# Reading an antibody interface with a HicB family antitoxin

The target is a bacterial HicB family antitoxin from a type II toxin-antitoxin system, possibly just one domain of it.

Target sequence: MNKVPQLTAVIEREGDSYVSTCQELDIVSQGDTVEGARENLVEAVEGFLEVASQSEIRRRLKKET

The binder is an antibody Fv with a heavy chain (HC) and a light chain (LC).

Starting design: VH: EVQLVQSGAEVKKPGASVKVSCKASGYTSKRYDIHWVRQAPGQGLEWIGGIDLKDGQTFYRRKFQGRVTMTADTSTSTVYMELSSLRSEDTAVYYCARVVYGIHPLLLYWGQGTLVTVSS VL: DVQVTQSPSSLSASVGDRVTITCRSSQSVRPFYGRYPLSWYLHKPGKAPQLLIYEASNRASGVPDRFSGSGSGTDFTLTISSLQPEDFATYYCQQHDGDIWTFGQGTKVEIK

Predicted complex (target, then binder):
């Protein structure tokens, strides 16, 4: 199994909601609470990994280095 | 491998109801949303609605509001779509699809389709 | 209500041709951090629909490189750079706006 790099989540308040970001994969989500924004980001990352090609995944991870 | 297996073809009379099942299997997350899309003969794809399995919340296209009910049995990983007061124009192939939530939701996995024929 | 209109409704082309299908939304498709809720699906008779393009321009896993998507605002394009025999199908653009999903009417691509 290839080693998957650690992914980070940054959560910031934006008005009455929260924006969550995984910069390594260039994925953004949001929620009404901090926990909601985090959960939605995890779901968005999981969804991206299901739909995206391996070349796109590598492209995003390389761009962040 | 994610698989969505739908119940078999149905023949109904006008005014009746039909209930189509969609069973999910494979190595998916325990939580997923199922949407329903149909195609009438000679027509394009038409979105009907969906059910969020996190909390059972449903959302339906306005055209179907009041005639459609979506339910889930999480113990069997099965979603049901019931359409009532059937008319001939409800004759279509009905598809279930599993939503994958990237930044925007996507219909990535689809069932094989269920033909519903409404005729007198 | 958002309406999504594809052009053309049908076309005939030869193997090897470049095919372009356009999708126009009645309202500007709003991106979320640069990612458009606009997808393209392929549908063949007797088969389930298949996701081709997500976020307007990203190919789904397993989709051949000859498929590409582009666009912004109200106007989006699917291009098949070199049509293959297996590409005859009906193609749908699809927009997501909150809880509402809207498909275009479809574009049928027939091989000459």
């Amino acid at each position: 199994m290839n080693k998957v790099p650690q992914l980070t989540a940054v959560i910031e308040r934006e008005g009455d909601s929260y924006v969550s970001t995984c910069q390594e994969l260039d994925i953004v989500s949001q929620g009404d609470t901090v926990e909601g924004a985090r959960e939605n980001l995890v779901e968005a990352v999981e969804g991206f990994l299901e739909v995206a090609s391996q070349s796109e995944i590598r492209r995003r991870l390389k761009k962040e280095t | 491998e994610v698989q969505l297996v739908q119940s078999g073809a149905e023949v109904k009379k006008p005014g009746a109801s039909v209930k189509v099942s969609c069973k999910a299997s494979g190595y998916t997350s325990k939580r997923y949303d199922i949407h329903w899309v149909r195609q009438a003969p000679g027509q394009g794809l038409e979105w009907i609605g969906g059910i969020d399995l996190k909390d059972g919340q449903t959302f339906y296209r306005r055209k179907f509001q009041g005639r459609v009910t979506m339910t889930a049995d999480t113990s069997t990983s099965t979603v049901y779509m019931e359409l009532s007061s059937l008319r001939s124009e409800d004759t279509a192939v009905y598809y279930c699809a599993r939503v994958v939530y990237g930044i925007h939701p996507l219909l990535l996995y689809w069932g094989q389709g269920t033909l519903v024929t409404v005729s007198s | 209500d958002v309406q999504v209109t594809q052009s053309p409704s049908s076309l005939s082309a030869s193997v090897g041709d470049r095919v372009t299908i356009t999708c126009r939304s009645s309202q500007s498709v709003r991106p979320f951090y640069g990612r458009y809720p606009l997808s393209w699906y392929l549908h063949k008779p007797g088969k389930a629909p298949q996701l081709l393009i997500y976020e307007a321009s990203n190919r789904a896993s397993g989709v051949p490189d000859r498929f590409s998507g582009s666009g912004s605002g109200t106007d989006f394009t699917l291009t098949i750079s070199s049509l293959q025999p297996e590409d005859f199908a009906t193609y749908y653009c699809q927009q997501h706006d909150g809880d509402i999903w809207t498909f275009g009417q479809g574009t049928k691509v027939e091989i000459k």

Numbering runs sequentially along each chain and follows no antibody scheme. Binder residues always carry HC or LC, and the rest belong to the target.

The site spans a helical surface, where hydrophobic F48 and V51 lie among charged E43, E50, E56 and R60, and strands bearing E14, V19 and D26 through Q30. At the start, HC CDR3 lies mainly against the helical surface, LC CDR1 covers the strands, and LC CDR2 reaches V51 and R60. All structures and binding outcomes here are computed, not measured.

## HC CDR3 between helix and strand

Do HC I103T in CDR3 and LC N58S in CDR2 make the binder stick better? Yes, predicted binding improves, and this becomes the working design. The isoleucine rests against target I27, whereas threonine meets V28 and hydrogen bonds to its backbone, which an isoleucine side chain cannot do. LC S58, like the asparagine it replaces, only grazes E56 and R60 here. This design alone cannot divide the credit.

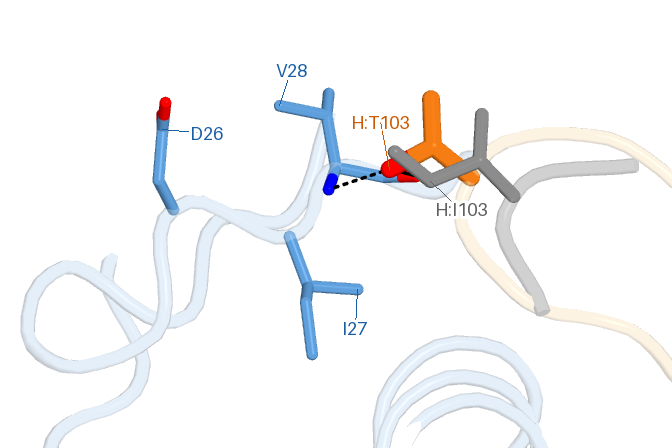
HC I103T beside target D26, I27 and V28, with the old side chain gray, the new one orange and target residues blue. The close-ups each come from a single predicted structure, whose polar contacts are dashed; some don't hold up in repeat predictions, and the text doesn't count them.

Is the design with HC G102A and HC L106I, both in CDR3, an improvement or a regression? A predicted improvement, so both swaps carry forward. Glycine hardly reaches target A44 and F48, while alanine's methyl group settles against F48, plausibly filling a small gap. HC I106 keeps the leucine's contact with V51. Elsewhere, HC Y101 eases off E43, and backbone hydrogen bonds appear between LC R35 and target D26 and between LC R59 and target S53.

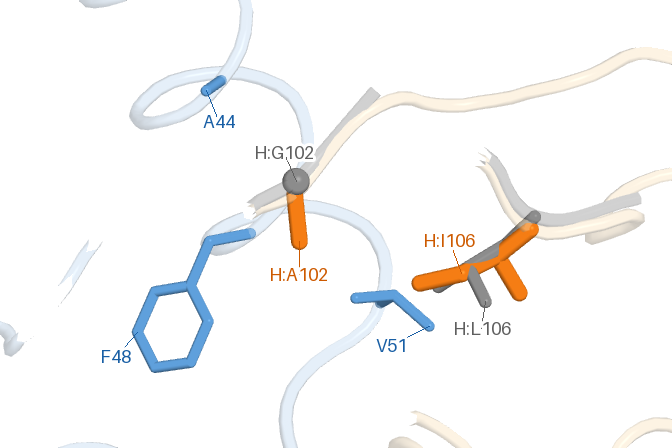
HC G102A and HC L106I with target A44, F48 and V51.

## The LC loops and HC position 101

Is binding preserved, improved or reduced after LC Y33N in CDR1 and LC A60S in CDR2? It is predicted to fall sharply, so neither swap stays. Tyrosine hydrogen bonds to target E14 and covers V19 and V28. The shorter asparagine keeps V28 and bonds to D26, but gives up E14 and V19. HC T103 also loses V28. Since LC position 60 makes only glancing contact either way, the missing ring is the likelier cause.

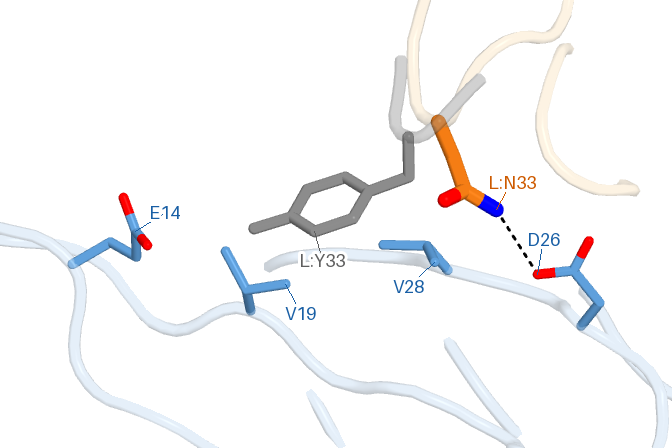
LC Y33N with target E14, V19, D26 and V28.

Does restoring asparagine with LC S58N help the binder hold on? No, predicted binding is much worse. In the working design, LC S58 now hydrogen bonds to target E56 and R60, which asparagine merely brushes. The salt bridge from LC E55 to R60 and the backbone bond from LC R59 to S53 also go. The smaller serine, which stays, probably lets the whole loop sit closer.

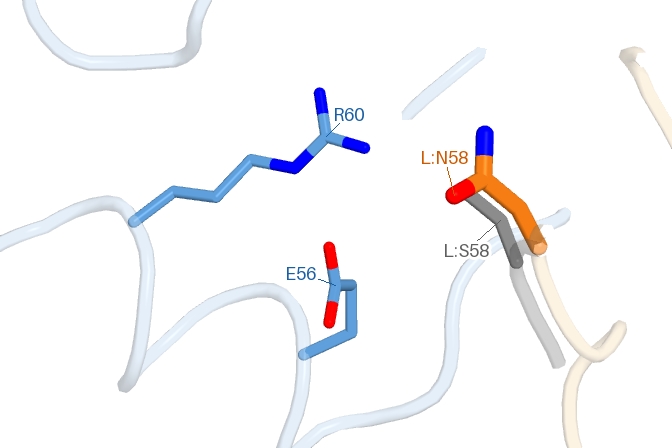
LC S58N with target E56 and R60.

Are HC Y101P in CDR3 and LC F32I in CDR1 a step forward or back? A step back in predicted binding, and both are dropped. Where tyrosine skims the helix, proline nestles against target E43, A44 and G47 and gains a backbone bond to F48. Isoleucine, however, loses the phenylalanine's hold on V28 and Q30, and LC Y33 releases E14. The losses on the strands appear to outweigh the added helix contact.

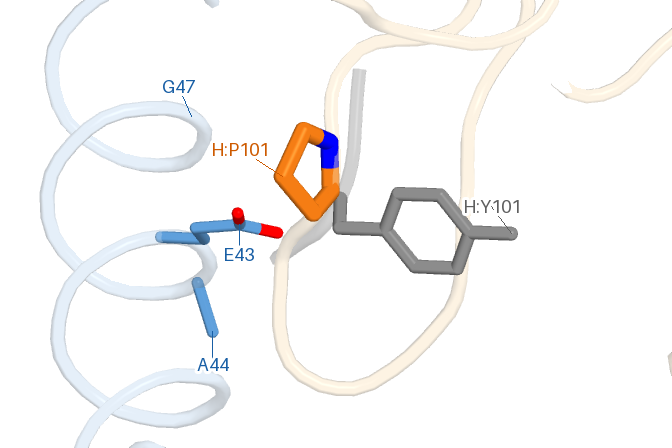
HC Y101P with target E43, A44 and G47.

What happens to binding with HC Y101L and, in CDR1, LC R35P? The prediction drops steeply, and the working design stands. Leucine adds contact with target E43 and A44, but proline removes the arginine's salt bridge and backbone hydrogen bond to D26. LC Y33 also shifts away from E14 and V19, so proline may reshape the loop as well as remove its charge.

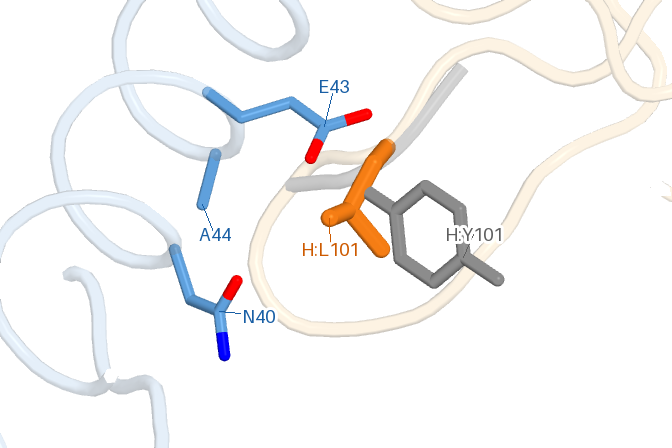
HC Y101L with target N40, E43 and A44.

Does pairing LC R35D with LC R59K in CDR2 tighten binding? No, the design is predicted to bind far worse and is set aside. Aspartate puts a negative charge near target D26, replacing attraction with likely repulsion. Lysine keeps the backbone pairing with S53 but loses the hydrogen bond to S55, and the bridge from LC E55 to R60 breaks. Either swap could contribute.

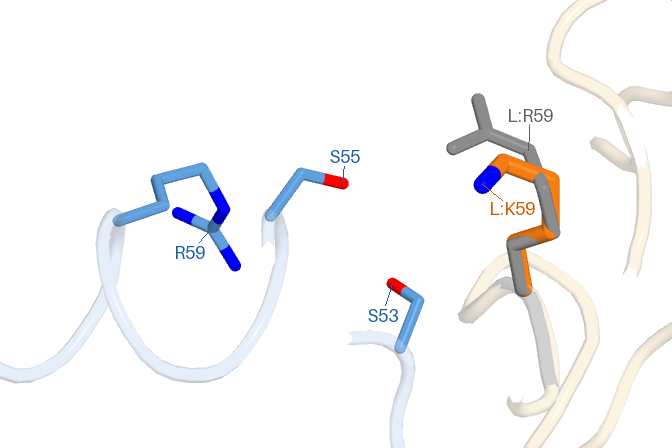
LC R59K with target S53, S55 and R59.

## Around target F48 and V51

Is HC A102F an improvement or a regression over the working design? A large predicted regression, so alanine stays. The ring reaches target A44, G47 and V51 as well as F48, yet HC T103 no longer nestles against V28, and the LC bonds to the D26 and S53 backbones vanish. Bulk here may gain local contact by nudging the rest of the binder out of place.

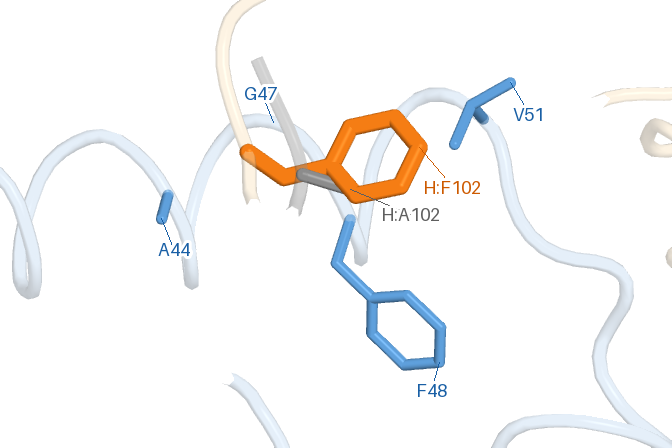
HC A102F with target A44, G47, F48 and V51.

Is binding preserved, improved or reduced following HC I106P? Reduced, in the model, and isoleucine remains. Isoleucine sits against target V51, while proline scarcely reaches it. No other contact changes, which suggests that this hydrophobic contact matters, although proline's rigid backbone may also play a part.

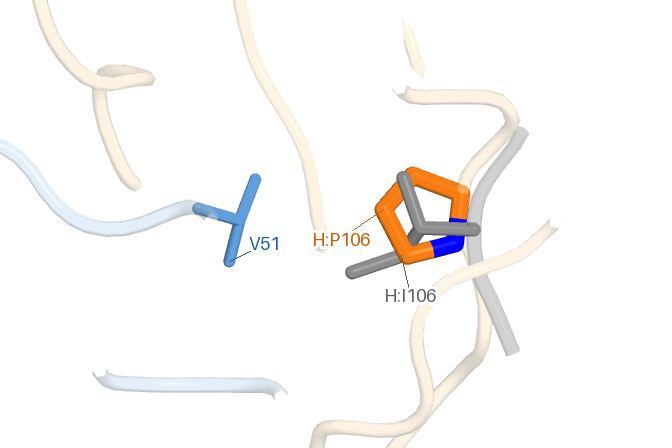
HC I106P with target V51.

Do LC R35L and LC A60L make the binder stick better? No, predicted binding is far weaker, and neither is kept. LC L60 makes a firmer contact with target V51 than alanine does, but LC L35 has no steady partner and cannot replace the salt bridge to D26. The links from LC CDR2 to R60 and the S53 backbone also suffer. Extra hydrophobic contact seems a poor trade for these polar pairings.

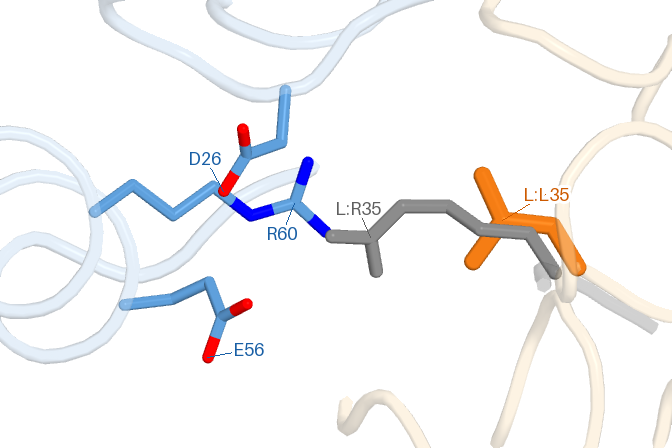
LC R35L with target D26, E56 and R60.

## The polar rim

Is HC K30T in CDR1, together with HC Y101P, a gain or a loss? Neither: predicted binding is about level, and the working design is unchanged. Threonine gives up only the lysine's faint touch on target E43. Proline again meets E43 and A44 and bonds to the F48 backbone, while LC R59 loses its backbone pairing with S53. Proline thus looks tolerable, which points to LC F32I as the likelier problem in the earlier pairing.

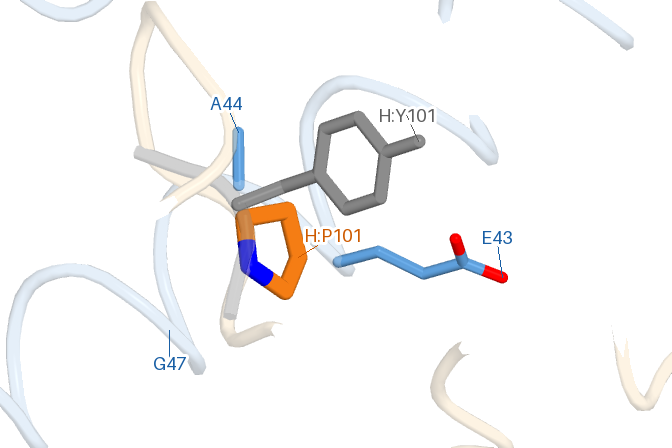
HC Y101P with target E43, A44 and G47.

How does binding fare after LC Y33W and LC R35N? It is predicted to be greatly reduced, and both swaps are discarded. Tryptophan still covers target V19 and V28 but lacks the tyrosine's hydrogen bond to E14. Asparagine loses D26 and only grazes V28, and LC CDR2 again loses bonds to R60 and S53. An aromatic ring alone seems insufficient to anchor LC CDR1 on these acidic strands.

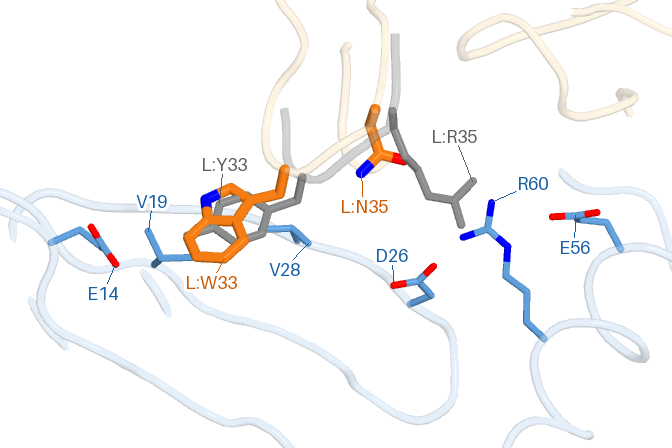
LC Y33W and LC R35N with target E14, V19, D26, V28, E56 and R60.

Does HC R31S in CDR1, combined with LC S58N, strengthen binding? No, the prediction is much worse, so neither carries forward. The arginine forms a salt bridge with target E43 and a hydrogen bond with N40, and serine holds neither. LC N58 again forfeits the bonds to E56 and R60. Because that swap is very costly alone, the cost of losing HC R31 remains unclear.

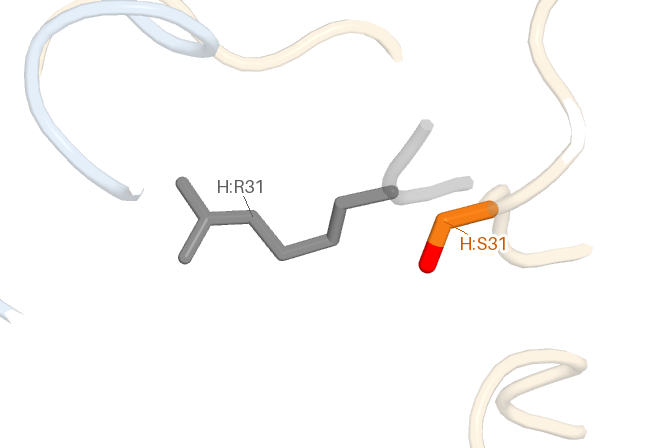
HC R31S, with the old binder laid onto the new pose and no target residue close enough to draw.

## The hydrophobic centre

Are HC Y101M and HC I106L an improvement or a regression? A predicted regression, and both are left behind. Methionine leans on target E43 more than tyrosine does, and leucine still meets V51, but HC T103 loses its hold on V28, hydrogen bond included. The swapped residues' own contacts do not explain the decline, though a shift in the loop might.

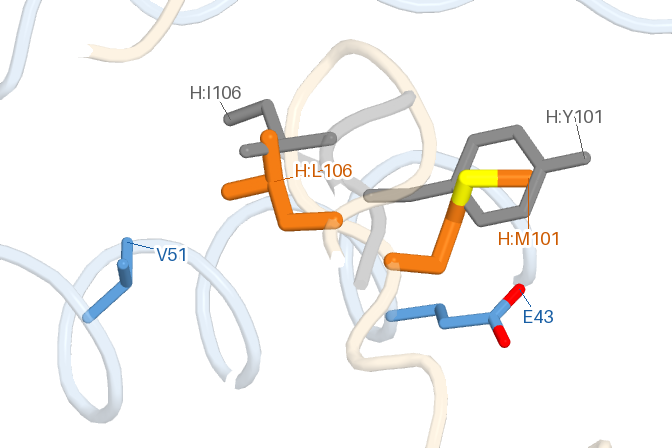
HC Y101M and HC I106L with target E43 and V51.

Is binding preserved, improved or reduced with HC A102Y? Strongly reduced, by prediction, so alanine stays. Tyrosine retains target F48, adds I27 and hydrogen bonds to R60, while LC R59 loses its backbone pairing with S53. Both aromatic swaps here add contacts and fare badly, suggesting room for only a small side chain.

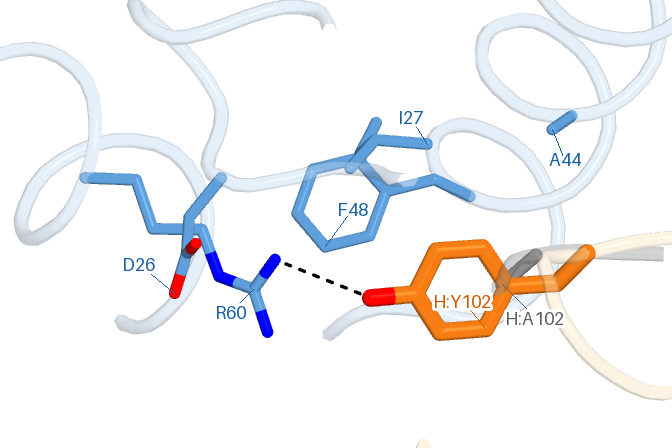
HC A102Y with target D26, I27, A44, F48 and R60.

Does LC Y54F, in the framework beside CDR2, make the binder stick better? Yes, predicted binding improves, and the swap joins the working design. Phenylalanine keeps the tyrosine's contacts with target V51 and A52 and adds F48. Removing the hydroxyl probably suits this nonpolar patch. Target E50 trades contact with HC L108 for closer contact with HC Y109, and LC R35 loses its bond to the D26 backbone but keeps the salt bridge.

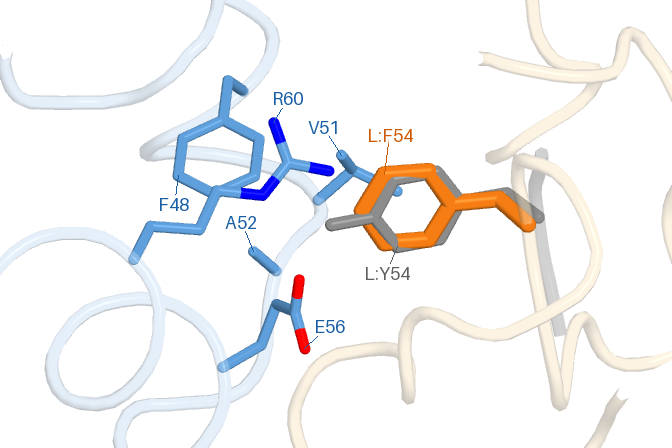
LC Y54F with target F48, V51, A52, E56 and R60.

## The whole interface

The best design carries HC G102A, HC I103T, HC L106I, LC Y54F and LC N58S. It is predicted to bind far better than the start, and its interface is modelled with confidence.

Final design: VH: EVQLVQSGAEVKKPGASVKVSCKASGYTSKRYDIHWVRQAPGQGLEWIGGIDLKDGQTFYRRKFQGRVTMTADTSTSTVYMELSSLRSEDTAVYYCARVVYATHPILLYWGQGTLVTVSS VL: DVQVTQSPSSLSASVGDRVTITCRSSQSVRPFYGRYPLSWYLHKPGKAPQLLIFEASSRASGVPDRFSGSGSGTDFTLTISSLQPEDFATYYCQQHDGDIWTFGQGTKVEIK

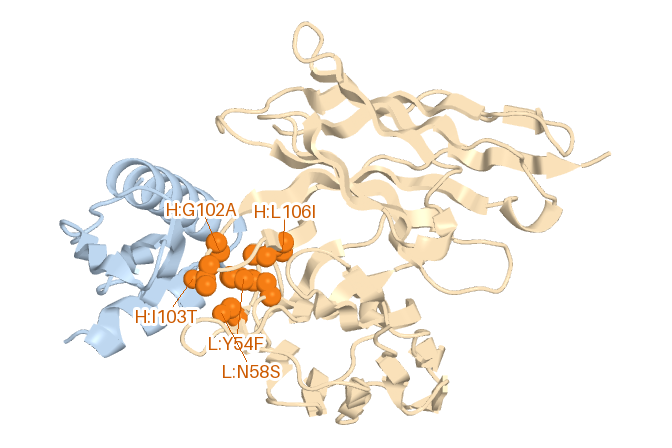
The final complex, with the target pale blue, the binder pale orange and side chains that differ from the start as orange spheres.

What does this target want from a binder? Over F48 and V51, the predictions favor close-fitting nonpolar side chains: a small alanine at HC 102, isoleucine at HC 106 and phenylalanine at LC 54. Beside E56 and R60, they favor the short hydroxyl side chain of LC S58. Each of these positions has support from a swap made alone.

On the strands, the predictions favor HC T103 for its bond to the V28 backbone, an aromatic LC F32, LC Y33 with its hydroxyl toward E14, and a positive LC R35 opposite D26. This evidence is less direct because it comes from paired swaps. Salt bridges from HC R31 to E43, HC R98 to E50 and LC E55 to R60 complete the modelled rim, though none is tested in isolation.

The predictions argue against aromatic bulk at HC 102, proline at HC 106, asparagine at LC 58 and removing the charge at LC 35. Added contact at one position is worth little if it loosens the hydrogen bonds and salt bridges elsewhere.